Biochemist: The target is chloramphenicol acetyltransferase from Rhodobacterales.

Target sequence: MTTELRPAPSDTPENTTPSALGRSPFSRGHILLRAVWNLTWLLFASWTPPQMRVWRVFLLRLFGAKIGKHADVRGSARVWYPPNLEMADHTILAGGVNCYNMNKITLHTRSIVSQRSFLCGGDHDIRQPDLPLITRPIEIGPDAWVAAEAFIGPGCRVAEGCVVGARAVVMRDLEPWGVYAGNPGRKVSTRVLSR

Starting minibinder: GKKLSDKELNKFLFLFAEFIKANPDPDFDGDDTEYAEKLAKEFMDAKGLDFDSLDKEDKQILVEEFEDFLKYEQWKKEEEDD

Predicted starting complex, target first:
């Protein structure tokens, strides 16, 4: 009785590192940079009042984030890896937001991510026993609004003008100008702008 | 306190977002939580919901979202008025 090993699928995740339970998939330099960053944010930014926006943005830029004019990241927000963060003009990562940007996360012009929402750029491949890490980018489109305590999964594009309702769970791309709510997030209406 | 369903919470958040877009507040300094709470209470009461009767978590979400949306609309307006 022979169970043949299946050939690895051509779409086997490129991440060949051990599962998150075993070993880190990241280089020692990356880990060090994140450690220095975490300490820097804790000591110099996490406690700052809202008015110190320019200081927080400066620290993020110093560590490699690309941030436009009139953007804010509140002190209680967490940015996992600044080099993977892009924020265009007039964007907000509000208090308590977990910007878990294990892959690139981009906030386009005039987009808002409200309090305690979780932008999750990482996942694990449950098809394999080692649960290897998969990372995919997230995009928050122009004029999009992610309301409080929402979850945006890896690889999701919240399209232009889209609204993600409070506590919604989004695990797929959303249509432009759609209003989404619930878990799983489903389109409940189309955004109608007042005249 | 009274707990809003997610549907009710989103209804009021979306109504507020449209209201502030149409009626921007030039006096908002962007970081005045006390003012944002006052405005949230006034808006919700006008829509027939007793804000003070809500549970703590729902009040917090409403105030925080109102504050951030007020700040966003102020920034957008300042950029357009240059």
């Amino acid at each position: 009785m022979t169970t043949e090993l299946r050939p690895a699928p051509s779409d086997t995740p490129e991440n060949t590192t051990p599962s998150a339970l075993g070993r880190s998939p990241f280089s020692r330099g990356h880990i060090l940079l994140r450690a220095v960053w975490n300490l820097t944010w804790l000591l110099f930014a996490s406690w700052t009042p809202p008015q110190m926006r320019v200081w927080r943005v400066f620290l993020l830029r110093l560590f490699g984030a690309k941030i436009g004019k009139h953007a804010d990241v509140r002190g209680s927000a967490r940015v996992w890896y600044p080099p993977n963060l892009e924020m265009a003009d007039h964007t907000i990562l509000a208090g308590g937001v977990n910007c878990y940007n294990m892959n690139k996360i981009t906030l386009h012009t005039r987009s808002i991510v409200s309090q305690r929402s979780f932008l999750c750029g990482g996942d694990h491949d449950i098809r394999q026993p080692d649960l290897p890490l998969i990372t995919r980018p997230i995009e928050i489109g122009p004029d999009a609004w992610v309301a409080a305590e929402a979850f945006i999964g890896p690889g999701c594009r919240v399209a232009e003008g889209c609204v993600v309702g409070a506590r919604a769970v989004v695990m797929r791309d959303l249509e432009p100008w759609g209003v989404y709510a619930g878990n799983p997030g489903r389109k409940v209406s189309t955004r109608v702008l007042s005249r | 306190g009274k707990k809003l369903s997610d549907k009710e919470l989103n209804k009021f958040l979306f109504l507020f977002a449209e209201f502030i877009k149409a009626n921007p507040d030039p006096d908002f300094d962007g970081d005045d939580t006390e003012y944002a709470e006052k405005l949230a209470k006034e808006f919700m009461d006008a829509k027939g919901l007793d804000f003070d009767s809500l549970d703590k978590e729902d009040k917090q979400i409403l105030v925080e979202e109102f504050e951030d949306f007020l700040k966003y609309e102020q920034w957008k307006k300042e950029e357009e008025d240059d």

All structures and binding outcomes here are computed predictions, not measurements.

The first trial is N10S. In helix 1, binder N10 rests against target G165 and A166 and hydrogen-bonds to the A166 backbone. Gain, loss or no change?

Structural biologist: A predicted loss, with no reliable placement of the binder. Serine may be too short to reach that backbone, and N10 stays.

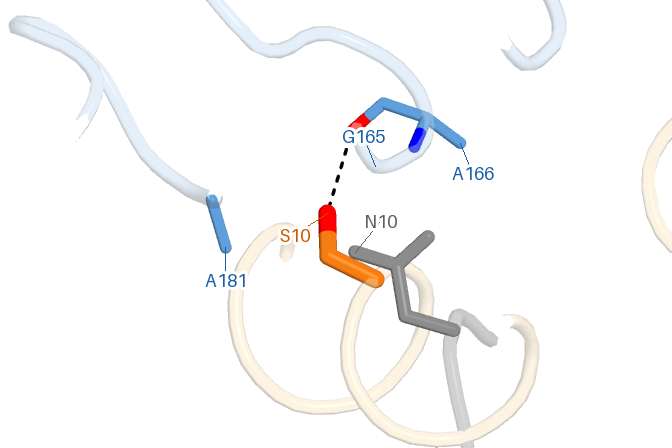
N10S beside target G165, A166 and A181, with the old side chain gray, the new one orange and target residues blue. Each close-up shows one of several predicted models, with close polar atoms joined by dashes; the text counts only contacts that most of the models share.

Biochemist: In helix 3, binder E64 touches target Q115 and forms a salt bridge with R116. Will the target be bound less tightly after E64L?

Structural biologist: Yes, less tightly in the prediction, and the binding arrangement becomes uncertain. Leucine cannot pair with arginine's charge, which probably explains the loss.

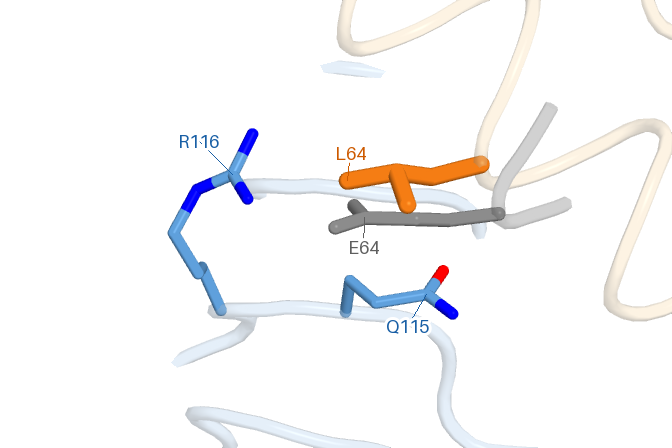
E64L with target Q115 and R116.

Biochemist: Binder Y72, also in helix 3, lies against target R110 and I112. Does Y72M strengthen the binder's hold?

Structural biologist: Yes, it strengthens predicted binding and is carried forward. Methionine keeps those partners and adds target H90 and I92, perhaps because a flexible chain fits better than a rigid ring. Elsewhere, binder L13 meets target W145 and binder E67 pairs with target R74 in place of binder D31, while binder E65 loses some packing.

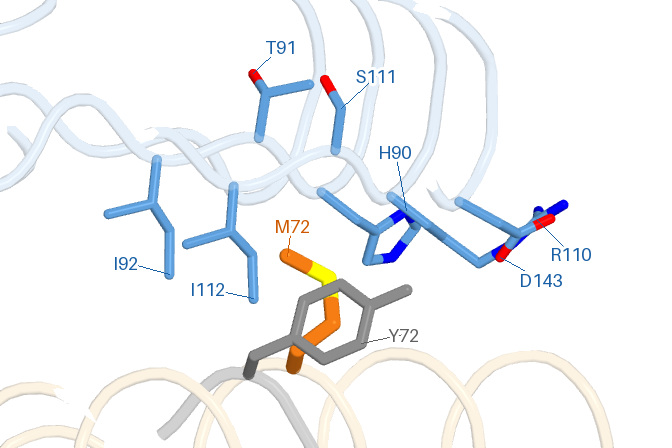
Y72M among target H90, I92, R110 and I112.

Biochemist: Binder L9 in helix 1 touches target A166. Would L9K be preferred over the best design so far?

Structural biologist: No, the design with leucine is predicted to bind far better. The variant has no convincing bound position, possibly because lysine brings a charge to a nonpolar contact near the target's positive R167.

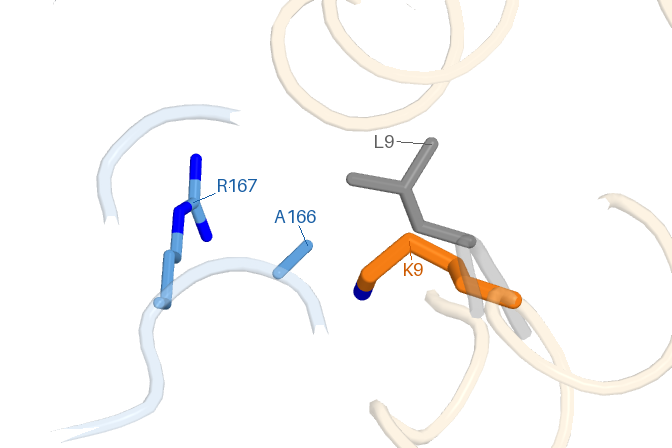
L9K with target A166 and R167.

Biochemist: Binder E57 in helix 3 forms salt bridges with target R116 and R167, but sits near the target's negative E149. Is E57F worth synthesizing for tighter binding?

Structural biologist: Probably not; predicted binding looks about the same, so E57 stays. Phenylalanine only grazes target R116, while binder E18 gains a hydrogen bond to target S194. Losing attraction and repulsion together may roughly cancel out.

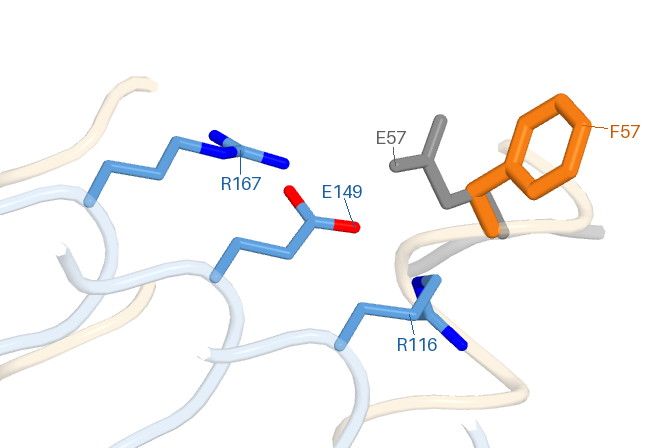
E57F with target R116, E149 and R167.

Biochemist: Binder L13 in helix 1 leans on target W145. Gain, loss or no change from L13H?

Structural biologist: A large predicted loss, leaving the complex poorly defined. The more polar histidine probably cannot reproduce leucine's hydrophobic fit against the tryptophan.

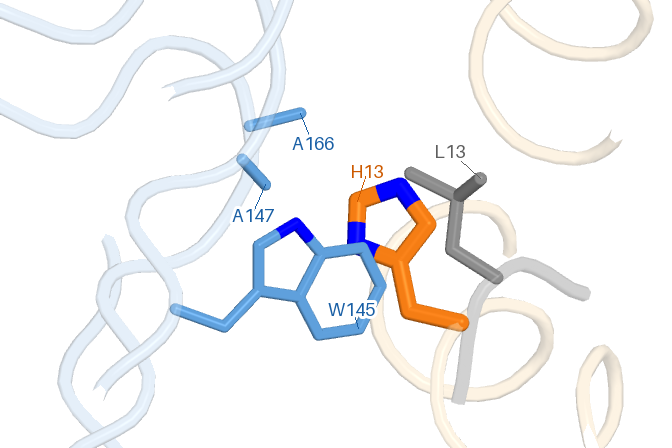
L13H with target W145, A147 and A166.

Biochemist: Binder E65 in helix 3 lies against target W145 and hydrogen-bonds to S114, W145 and the A148 backbone. Will the target be bound less tightly after E65L?

Structural biologist: Yes, far less tightly, according to the prediction. No dependable arrangement emerges. Leucine's side chain can make none of those hydrogen bonds, so the site likely needs a polar group.

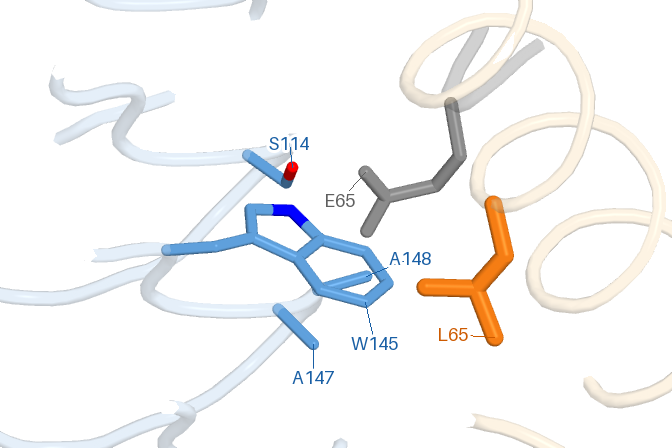
E65L with target S114, W145, A147 and A148.

Biochemist: Back to binder E57 and its salt bridges to target R116 and R167. Does E57P strengthen the hold?

Structural biologist: No, modelled binding stays roughly where it was, and the replacement is not kept. Proline makes no lasting target contact, though binder D68 gains a hydrogen bond to target Q115. Those salt bridges seem to contribute little overall.

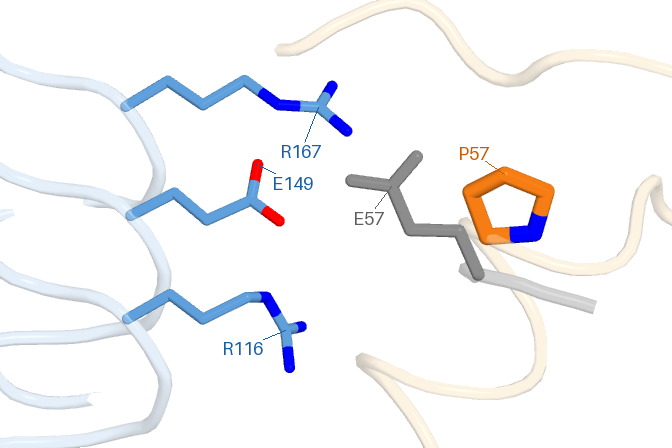
E57P with target R116, E149 and R167.

Biochemist: E57D shortens that same arginine-pairing side chain while keeping its charge. Would it be preferred over the best design so far?

Structural biologist: No; neither is predicted to bind better, so glutamate remains. Aspartate has no consistent partner on the target. With phenylalanine, proline and aspartate all tolerated, this position appears peripheral.

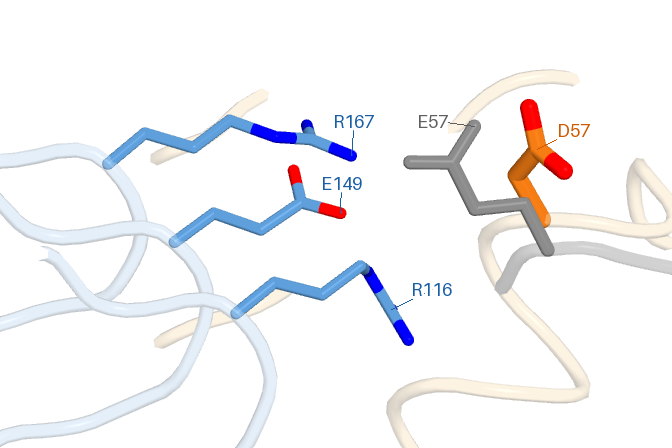
E57D with target R116, E149 and R167.

Biochemist: Binder E79, late in helix 3, touches target H90. Is E79N worth making if I want tighter binding?

Structural biologist: No, it is expected to bind worse, and the binder's placement becomes unclear. The shorter, neutral asparagine may engage the histidine less well.

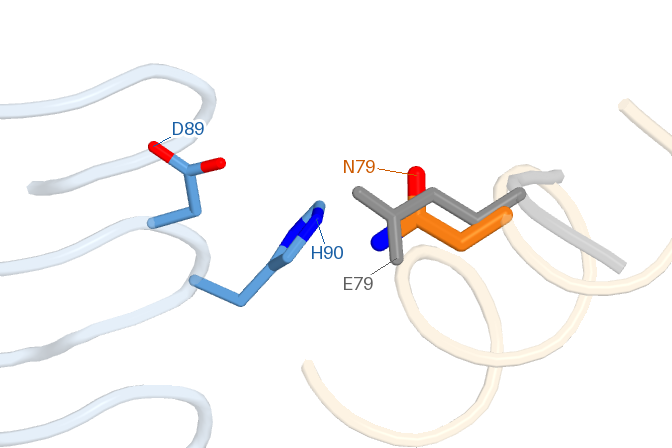
E79N with target D89 and H90.

Biochemist: Binder A17 in helix 1 sits against target W145. Gain, loss or no change from A17P?

Structural biologist: A large predicted gain, so it joins Y72M. Proline still touches target W145. Binder K21 is no longer close to the like-charged target R191, and binder E67 loses its salt bridge to target R74. Proline's ring may suit the tryptophan surface or reshape the helix, but the contacts alone don't explain so large a gain.

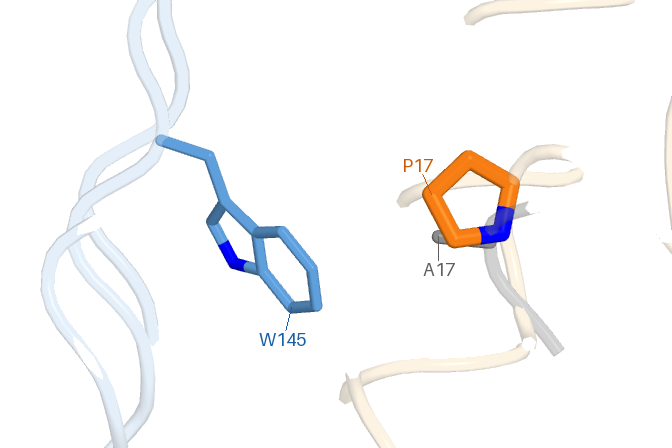
A17P with target W145.

Biochemist: Binder F14 in helix 1 covers target V163, G165 and V179. Will the target be bound less tightly after F14L?

Structural biologist: No, about equally tightly in the model, and F14 is retained. Leucine reaches the valines but not the glycine, and binder N10 loses its packing against target A166. A smaller hydrophobic side chain seems sufficient here.

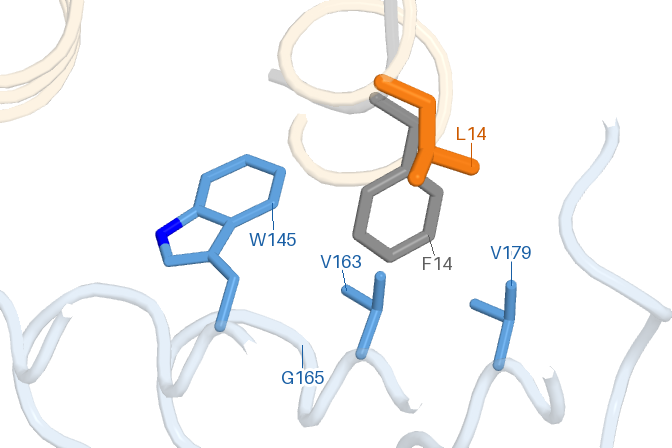
F14L with target W145, V163, G165 and V179.

Biochemist: Binder F69 in helix 3 contacts target I112 and W145. Does F69H strengthen the binder's grip?

Structural biologist: Yes, predicted binding strengthens, and the replacement is kept. Histidine has the same partners. Binder E67 regains target R74 and binder K71 meets target I92, while binder D31 loses contact with target Q51. The smaller ring may let helix 3 settle differently, though its own contacts reveal no clear cause.

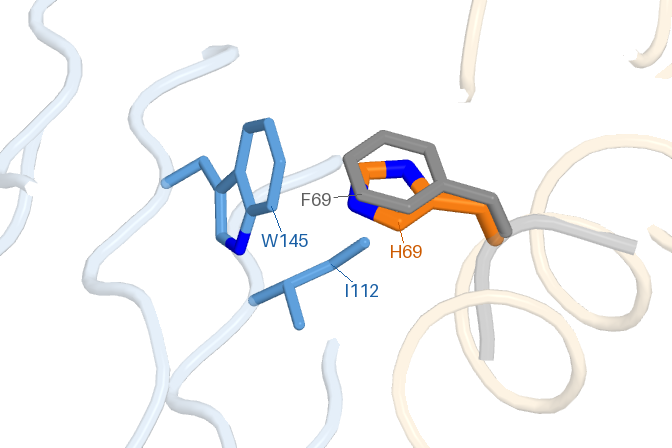
F69H with target I112 and W145.

Biochemist: Binder L13 still rests on target W145. Would L13A be preferred over the best design so far?

Structural biologist: No, keeping leucine gives far better predicted binding. With alanine, the binder cannot be placed reliably. Together with L13H, this suggests the position needs both bulk and hydrophobic character.

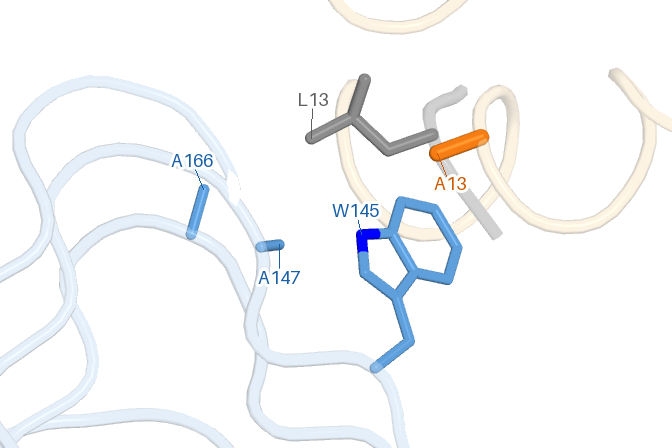
L13A with target W145, A147 and A166.

Biochemist: Binder D68 in helix 3 touches target I92. Is D68N worth synthesizing for tighter binding?

Structural biologist: Yes, likely worth it: predicted binding improves, and it is carried forward. Asparagine lies against target I112 and hydrogen-bonds to S114 and Q115. Its amide can donate as well as accept hydrogen bonds, which may suit this polar patch. Binder E65 also regains target A147, although binder L9 loses target A166 and binder E57 loses its salt bridge to target R167.

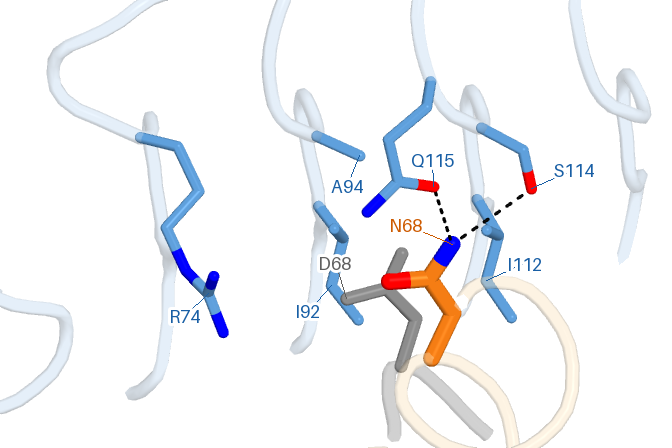
D68N among target I92, I112, S114 and Q115.

Biochemist: Which design is best overall?

Structural biologist: The one combining A17P, D68N, F69H and Y72M, which is predicted to bind far better than the start.

Its sequence: GKKLSDKELNKFLFLFPEFIKANPDPDFDGDDTEYAEKLAKEFMDAKGLDFDSLDKEDKQILVEEFENHLKMEQWKKEEEDD

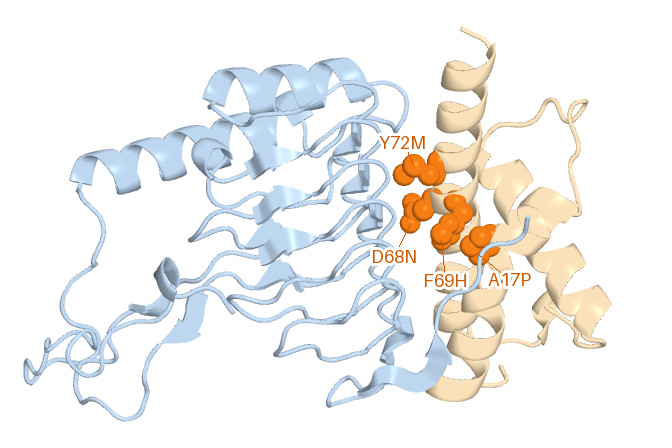
The whole final complex, with the target pale blue, the binder pale orange and side chains that differ from the start as orange spheres.

Biochemist: What does this target want from a binder?

Structural biologist: The predictions favor two helices gathered around target W145. On binder helix 1, they favor hydrophobic leucine at 9 and 13, proline at 17, and asparagine at 10 to reach the target backbone. Either phenylalanine or leucine serves at 14.

On binder helix 3, they favor a polar core: glutamate at 64 for target R116, and glutamate at 65 with asparagine at 68 for hydrogen bonds around target S114. Further along, they prefer histidine at 69, flexible methionine at 72 against target I92 and I112, and glutamate at 79 beside target H90.

They argue against lysine at binder position 9, small or polar residues at 13, leucine at 64 or 65, and the shorter side chains tried at 10 and 79. Position 57 tolerates varied chemistry, so a modelled salt bridge need not mean that a residue carries the interface.